# Shaping a minibinder against a single-stranded DNA-binding protein

The starting design is a 66-residue minibinder with three helices and one strand, which pairs with a strand of its target, a single-stranded DNA-binding protein from Bacillota.

Target: MLNRVILIGNLTKDPELRYTPNGVAVATFTLAINRPYSGSNGEKETDFINIVAWRQLADLCANYLAKGKKAAVEGRLQTRSYDNKEGKKVYVTEVVADNVQFLSSQGSQASGSSGNNNSDPFAESGKPINISDDDLPF

Starting binder: SNEDIFLIRFDSDEDIDIAERLIRRILRELASPEERREFERAFRRQARDDPRLRRLFERIVRRILS

The two are predicted to dock like this:
Amino acid sequence: MLNRVILIGNLTKDPELRYTPNGVAVATFTLAINRPYSGSNGEKETDFINIVAWRQLADLCANYLAKGKKAAVEGRLQTRSYDNKEGKKVYVTEVVADNVQFLSSQGSQASGSSGNNNSDPFAESGKPINISDDDLPF
Amino acid sequence: SNEDIFLIRFDSDEDIDIAERLIRRILRELASPEERREFERAFRRQARDDPRLRRLFERIVRRILS
């Protein structure tokens, strides 16, 4: 059974980071992805895809992503439901991320000085990391 | 195909190399020939109406699935 989703786009707003009662991190955000085959009249269609990231990946997303940042997401499509205030079941479709690449450094090719300490933002695991846009080796 | 989900969305030609890298990772996880055929079939279906996905699909078929 194949269930694979690959999305490359820009965040519509900052990720929302939350924690379950058991302390498990969850981050949610939405990617905007423009369709390249927009019609001849110049209209562009944009897909808005909801992303959910769990655990360590959630913390990374919350730390490295923000509104407008570019990311590549690989994951699986899932549908869930909940009861709203009126007792009605609501279905939500989301992509649960397995892998995220942070692409906001733009031109992620090695520009000669990027291979040294730039890949070390995670050496102090469990702490917020001060990362510039060119520190992500993805 | 009713239960196969394969979706690729990106918006620029510069993203093609990134998408190929992610697909290559997925294909390493799909070791069997049958899983790879299922992947190829789903990908071909999605690439039918998108020239960039068609280019990507042809690169994948020629260089990775052959």

Binder Ile5, Leu7 and Arg9 form backbone hydrogen bonds along target Leu2, Arg4, Ile6 and Ile8. The binder's first helix covers target Ile6 and Ile8, with salt bridges to target Arg4, Lys70 and Glu74. All structures and binding effects here are computed rather than measured, and may be mistaken.

## 1. Arg9Lys

Q: For binding to the target, is Arg9Lys an upgrade or a downgrade?

A: Neither; a sideways move is predicted, so the starting design stays. On the binder's strand, lysine keeps arginine's backbone bonds and its salt bridge to target Asp47, suggesting that either positive side chain serves.

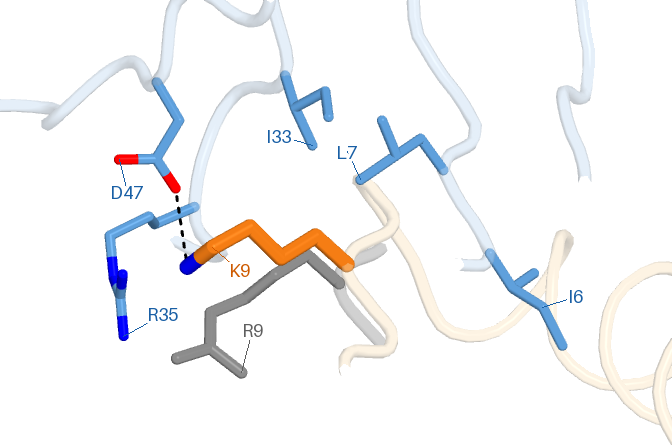
Arg9Lys near target Ile33, Arg35 and Asp47, with the old side chain gray, the new one orange and target residues blue. These views use one predicted model apiece and draw its polar contacts as dashes; the text goes by what most predictions agree on, which may be fewer bonds.

## 2. Asp4Phe/Leu7Val/Phe10Ile/Arg52Trp

Q: Is Asp4Phe/Leu7Val/Phe10Ile/Arg52Trp worth trying?

A: Probably not; predicted binding falls sharply. The original residues touch target Leu2, Val5, Ile8 and Pro36, respectively. The mutant cannot be placed reliably on the target, so contacts cannot identify a culprit.

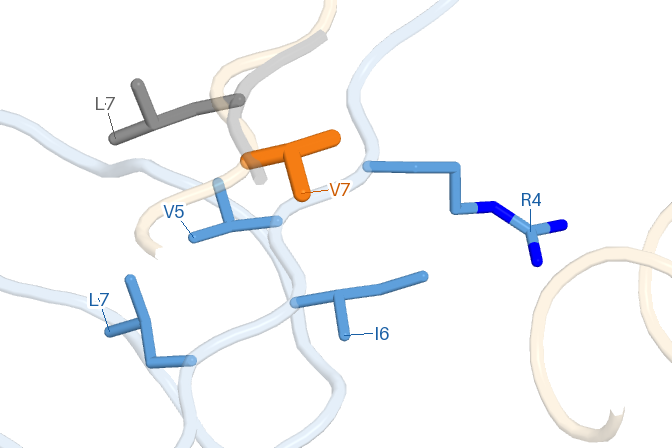
Leu7Val beside target Arg4, Val5 and Ile6.

## 3. Phe6Gln

Q: Could you assess whether Phe6Gln makes a better or a worse binder?

A: A worse binder, by prediction. The strand's phenylalanine rests against target Leu2 and Arg4, whereas glutamine only grazes Arg4. Binder Asp4 and Leu22 also lose some packing, although binder Glu38 gains a hydrogen bond to target Leu2. Position 6 seems to need a nonpolar surface.

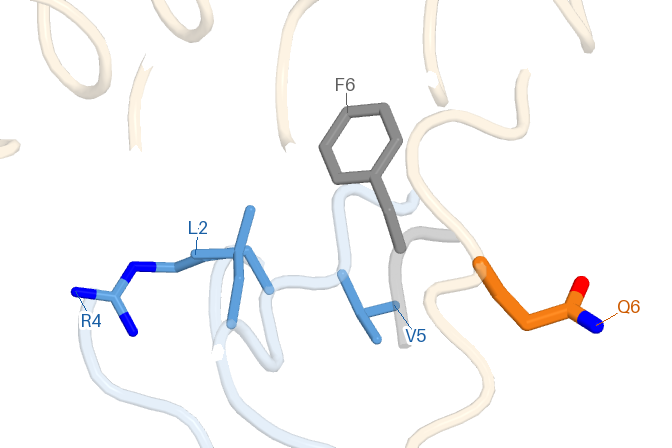
Phe6Gln with target Leu2, Arg4 and Val5.

## 4. Phe10Leu/Ala19Tyr/Arg25Glu/Glu38Lys

Q: Is Phe10Leu/Ala19Tyr/Arg25Glu/Glu38Lys an upgrade or a downgrade?

A: A large predicted downgrade, with no dependable bound structure. Arg25Glu replaces the salt-bridge partner of target Glu74 with a like charge, and Ala19Tyr adds bulk near target Ile8. Either could hurt, but neither is tested alone.

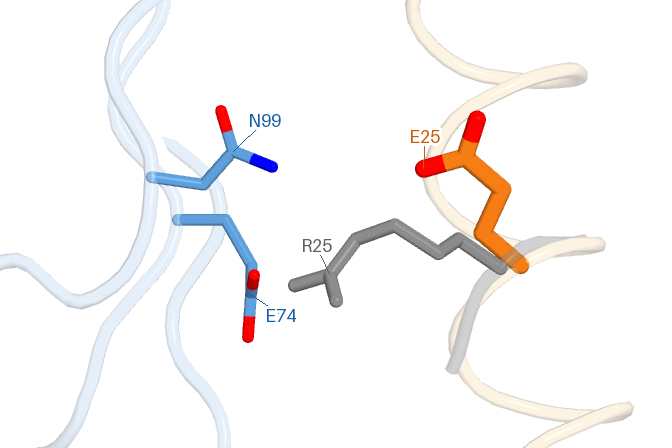
Arg25Glu near target Glu74 and Asn99.

## 5. Phe10Tyr/Ile18Val

Q: Consider Phe10Tyr/Ile18Val for the binder. Worth it?

A: Probably, yes. A gain in binding is predicted, making this the best design so far. In the loop after the strand, Tyr10 keeps the contact with target Ile8 and adds target Pro36; aromatic rings often sit well against proline. In the first helix, Val18 touches target Ile8 and Leu103, as isoleucine does. Binder Phe6 loses its packing against target Leu2.

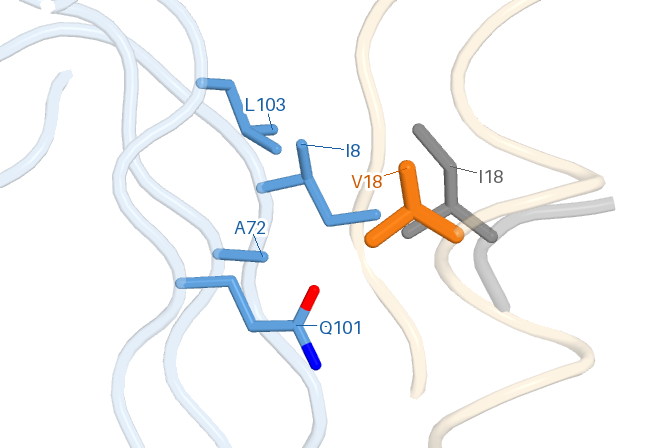
Ile18Val beside target Ile8 and Leu103.

## 6. Leu7Glu/Leu22Thr

Q: Would you judge Leu7Glu/Leu22Thr a better or a worse binder?

A: Neither; predicted binding stays comparable, and the pair is not kept. Glu7 preserves the bonds to target Arg4 and Ile6, which use the backbone. Thr22 still meets target Ile6 and Glu74 and adds a hydrogen bond to target Gln101, without evident net benefit.

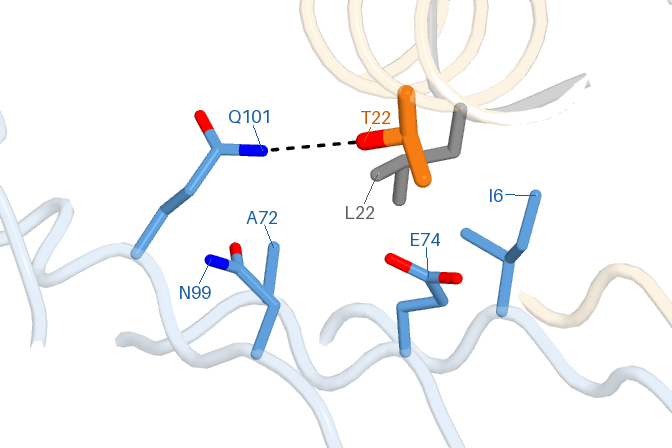
Leu22Thr among target Ile6, Glu74 and Gln101.

## 7. Tyr10Asn

Q: For binding, is Tyr10Asn a step up or a step down?

A: A large step down is predicted. Asparagine still touches target Ile8 but loses target Pro36. Binder Asp11 also loses its hydrogen bond to target Asn34, and binder Phe6 its packing against target Arg4. The ring may therefore help seat the loop and strand.

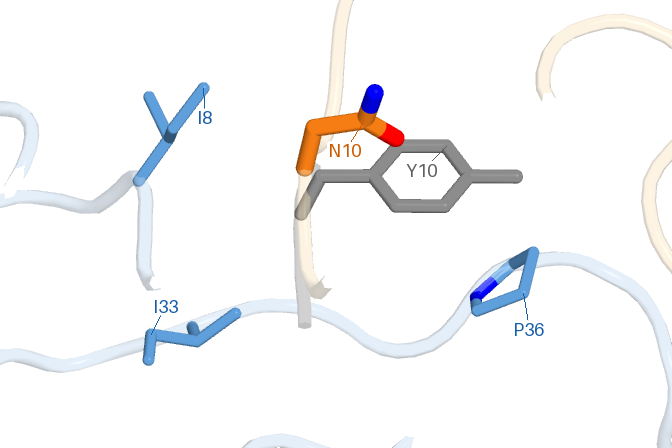
Tyr10Asn with target Ile8, Ile33 and Pro36.

## 8. Asp11Leu/Phe39His

Q: Would Asp11Leu/Phe39His be worthwhile?

A: Probably not; modelled binding drops steeply, and the binder's placement becomes uncertain. Asp11 normally hydrogen-bonds to the backbone of target Asn34, while Phe39, in the second helix, covers target Leu2. Making the first site greasy and the second more polar could spoil either match.

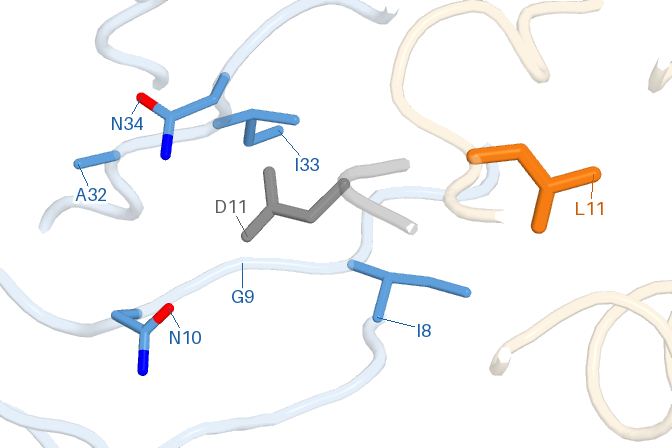
Asp11Leu near target Ile33 and Asn34.

## 9. Arg25His/Glu38Val

Q: Does Arg25His/Glu38Val turn this into a better or a worse binder?

A: Neither; it is predicted to be comparable and is set aside. His25 gives up the salt bridge to target Glu74, and binder position 38 only skims target Leu2 with either side chain. That salt bridge appears dispensable.

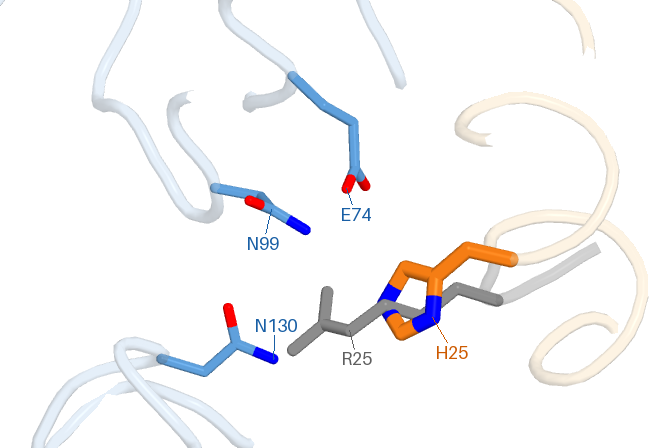
Arg25His beside target Glu74 and Asn99.

## 10. Val18Ile

Q: Is Val18Ile an upgrade or a downgrade?

A: A sideways move in predicted binding, so Val18 stays. Both side chains lie against target Ile8 and Leu103. Since undoing this mutation changes little, Tyr10 probably accounts for the gain in mutant 5.

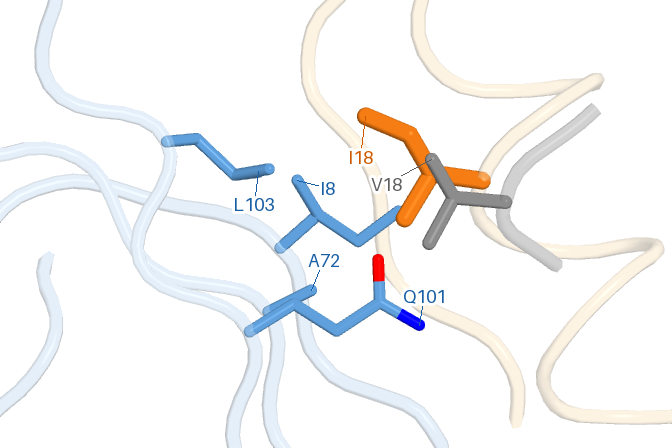
Val18Ile with target Ile8 and Leu103.

## 11. Asp11Glu

Q: How about Asp11Glu? Worth it?

A: Probably, yes; predicted binding improves, and Glu11 joins the best design so far. Glutamate retains the hydrogen bond to the backbone of target Asn34 and adds packing against target Ile33. Its extra methylene plausibly supplies reach while preserving the polar tip.

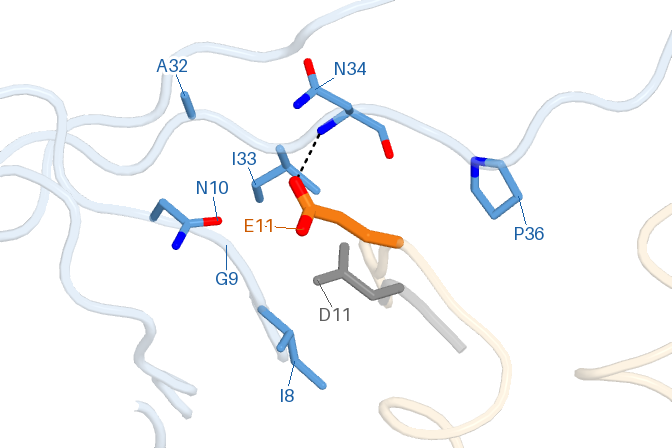
Asp11Glu beside target Ile33 and Asn34.

## 12. Asp4Val/Glu11Ile/Leu22Val/Arg25Tyr

Q: Could you assess whether Asp4Val/Glu11Ile/Leu22Val/Arg25Tyr binds better or worse?

A: Far worse, by prediction, with no trustworthy pose. Valine and isoleucine replace acidic residues that hydrogen-bond to target Leu2 and Asn34, while both helix mutations alter residues facing target Glu74. Their effects cannot be separated.

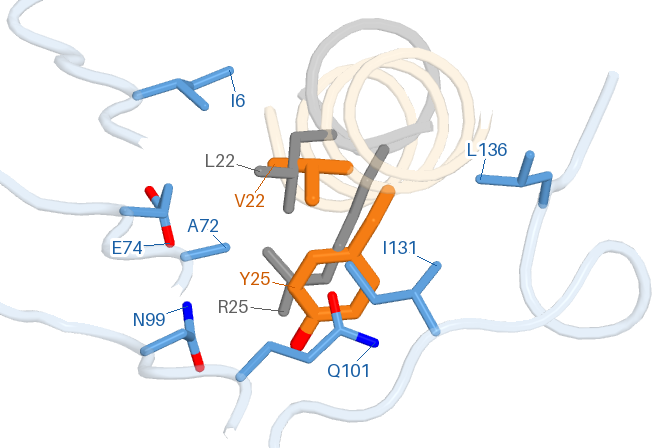
Leu22Val/Arg25Tyr near target Ile6, Glu74 and Asn99.

## 13. Phe6Asp/Ile8Tyr/Glu11Phe/Arg21Ile

Q: Does Phe6Asp/Ile8Tyr/Glu11Phe/Arg21Ile upgrade or downgrade the binder?

A: A severe downgrade is predicted, and the new contacts are unresolved. Binder Phe6 and Ile8 both normally meet target Ile6, where charge or extra bulk may fit poorly. Phe11 also lacks the polar tip that bonds to target Asn34.

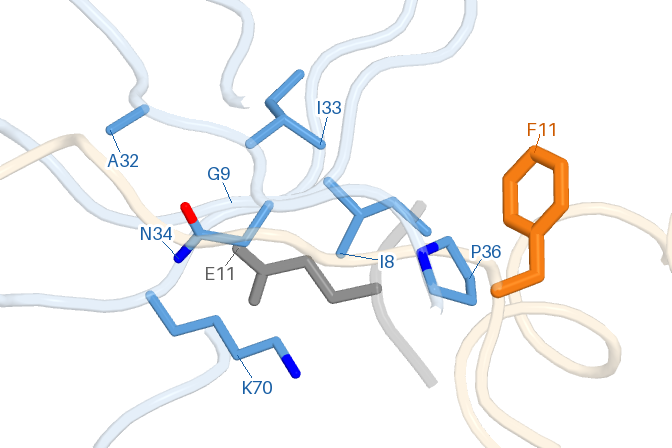
Glu11Phe with target Ile33, Asn34 and Pro36.

## 14. Arg9Lys/Val18Tyr/Ala19Glu/Ala42Lys

Q: Is Arg9Lys/Val18Tyr/Ala19Glu/Ala42Lys worth making?

A: Probably not; much weaker binding is expected, and no reliable arrangement emerges. Arg9Lys alone is tolerated in the starting design, so suspicion falls on the others. Tyr18 might crowd target Ile8 and Leu103, while Glu19 and Lys42 put charges near target Ile6 and Leu2, respectively.

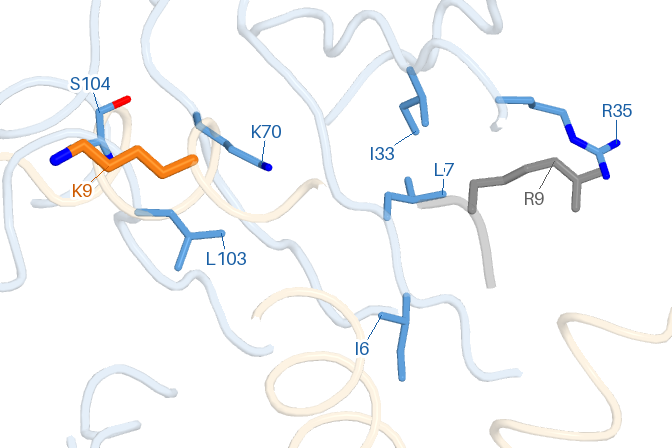
Arg9Lys near target Leu7, Ile33 and Arg35.

## 15. Ile5Asn/Glu11Leu/Leu22Phe/Phe39Trp

Q: Would you expect a better or a worse binder from Ile5Asn/Glu11Leu/Leu22Phe/Phe39Trp?

A: A much worse one is predicted, without a convincing bound position. Ile5Asn removes a hydrophobic partner of target Leu77, and Glu11Leu removes the group that bonds to target Asn34. Either may matter, as may the added bulk at binder positions 22 and 39.

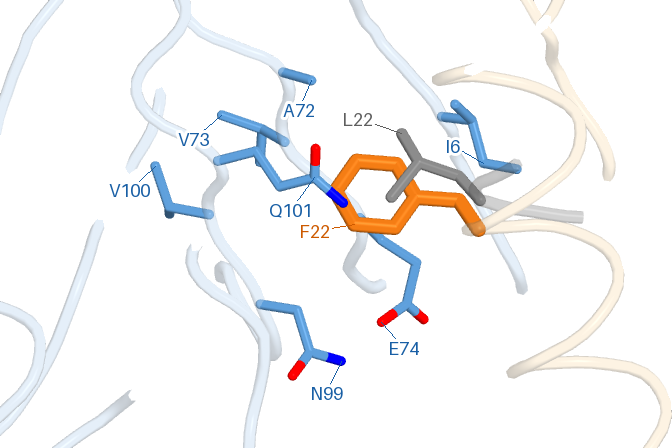
Leu22Phe among target Ile6, Ala72 and Glu74.

## 16. Glu3Asp/Phe6Asn/Arg9Lys/Leu22Phe

Q: Is Glu3Asp/Phe6Asn/Arg9Lys/Leu22Phe an upgrade or a downgrade?

A: A predicted downgrade. Asn6 loses the packing against target Arg4 and Ile6, and binder Asp4 and Ile5 lose their hydrogen bonds to target Leu2. New contacts from Lys9 to target Ile49 and from Phe22 to target Ala72 apparently do not compensate. The pattern echoes Phe6Gln, though Phe6Asn is not isolated.

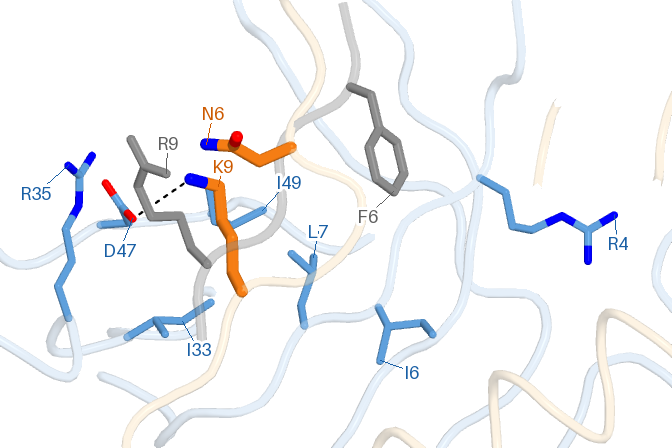
Phe6Asn/Arg9Lys with target Arg4, Ile6, Asp47 and Ile49.

## 17. Asn2Pro/Phe6Leu/Arg21Gln/Arg52Asn

Q: Consider Asn2Pro/Phe6Leu/Arg21Gln/Arg52Asn. Worth it?

A: Probably, yes. Stronger binding is predicted, and all four mutations enter the best design so far. Leu6 stays nonpolar and keeps the contact with target Arg4, though not target Ile6. The other three positions touch the target faintly at most, and binder Glu3 gains packing against target Met1. These contacts do not clearly explain the gain.

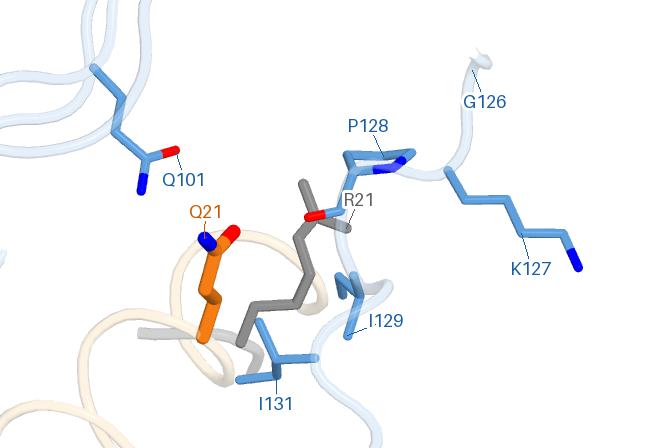
Arg21Gln near target Gln101 and Ile131.

## 18. Tyr10Phe/Leu22Met

Q: Could you judge whether Tyr10Phe/Leu22Met makes the binder better or worse?

A: Worse, by prediction, so neither mutation is kept. Met22 adds contacts with target Ala72 and Val73, but Phe10 loses target Pro36. That fits the earlier preference for tyrosine, although methionine may share the blame.

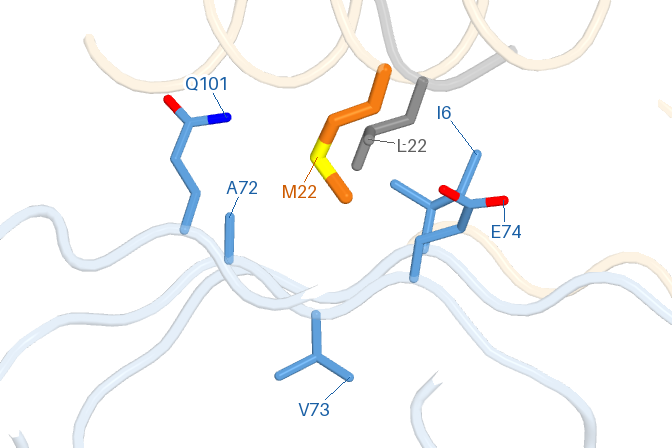
Leu22Met beside target Ile6, Ala72, Val73 and Glu74.

## What this target wants from a binder

The best design overall is mutant 17, predicted to bind far better than the start, with a confidently modelled interface. It carries Asn2Pro/Phe6Leu/Phe10Tyr/Asp11Glu/Ile18Val/Arg21Gln/Arg52Asn.

Final binder: SPEDILLIRYESDEDIDVAEQLIRRILRELASPEERREFERAFRRQARDDPNLRRLFERIVRRILS

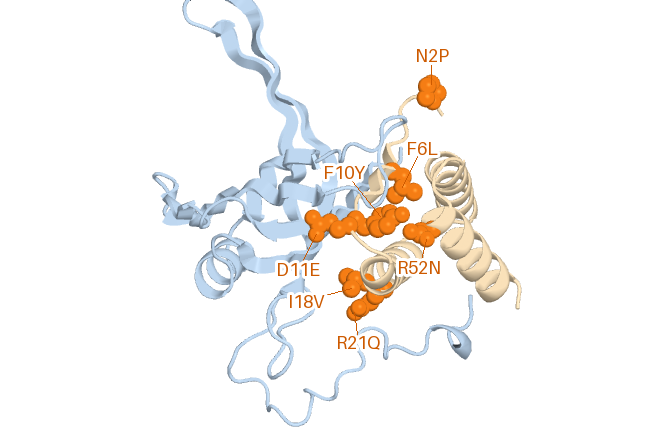
The final complex, with the target pale blue, the binder pale orange and side chains that differ from the start as orange spheres.

The predictions favor a binder strand that pairs with the target through positions 5, 7 and 9, backed by nonpolar helix residues 18, 22, 23 and 26 over target Ile6 and Ile8. The clearest preferences are tyrosine at binder position 10, reaching target Pro36; glutamate at 11, meeting target Ile33 and Asn34; and leucine or phenylalanine at 6, against target Arg4. Binder position 9 accepts arginine or lysine, position 18 accepts valine or isoleucine, and the salt bridge from position 25 seems optional.

The predictions argue against polar side chains at binder position 6 and against giving up the ring at 10. Hydrophobic residues at 11 and bulk or charge at 19 also look best avoided, although that evidence comes only from combined mutations.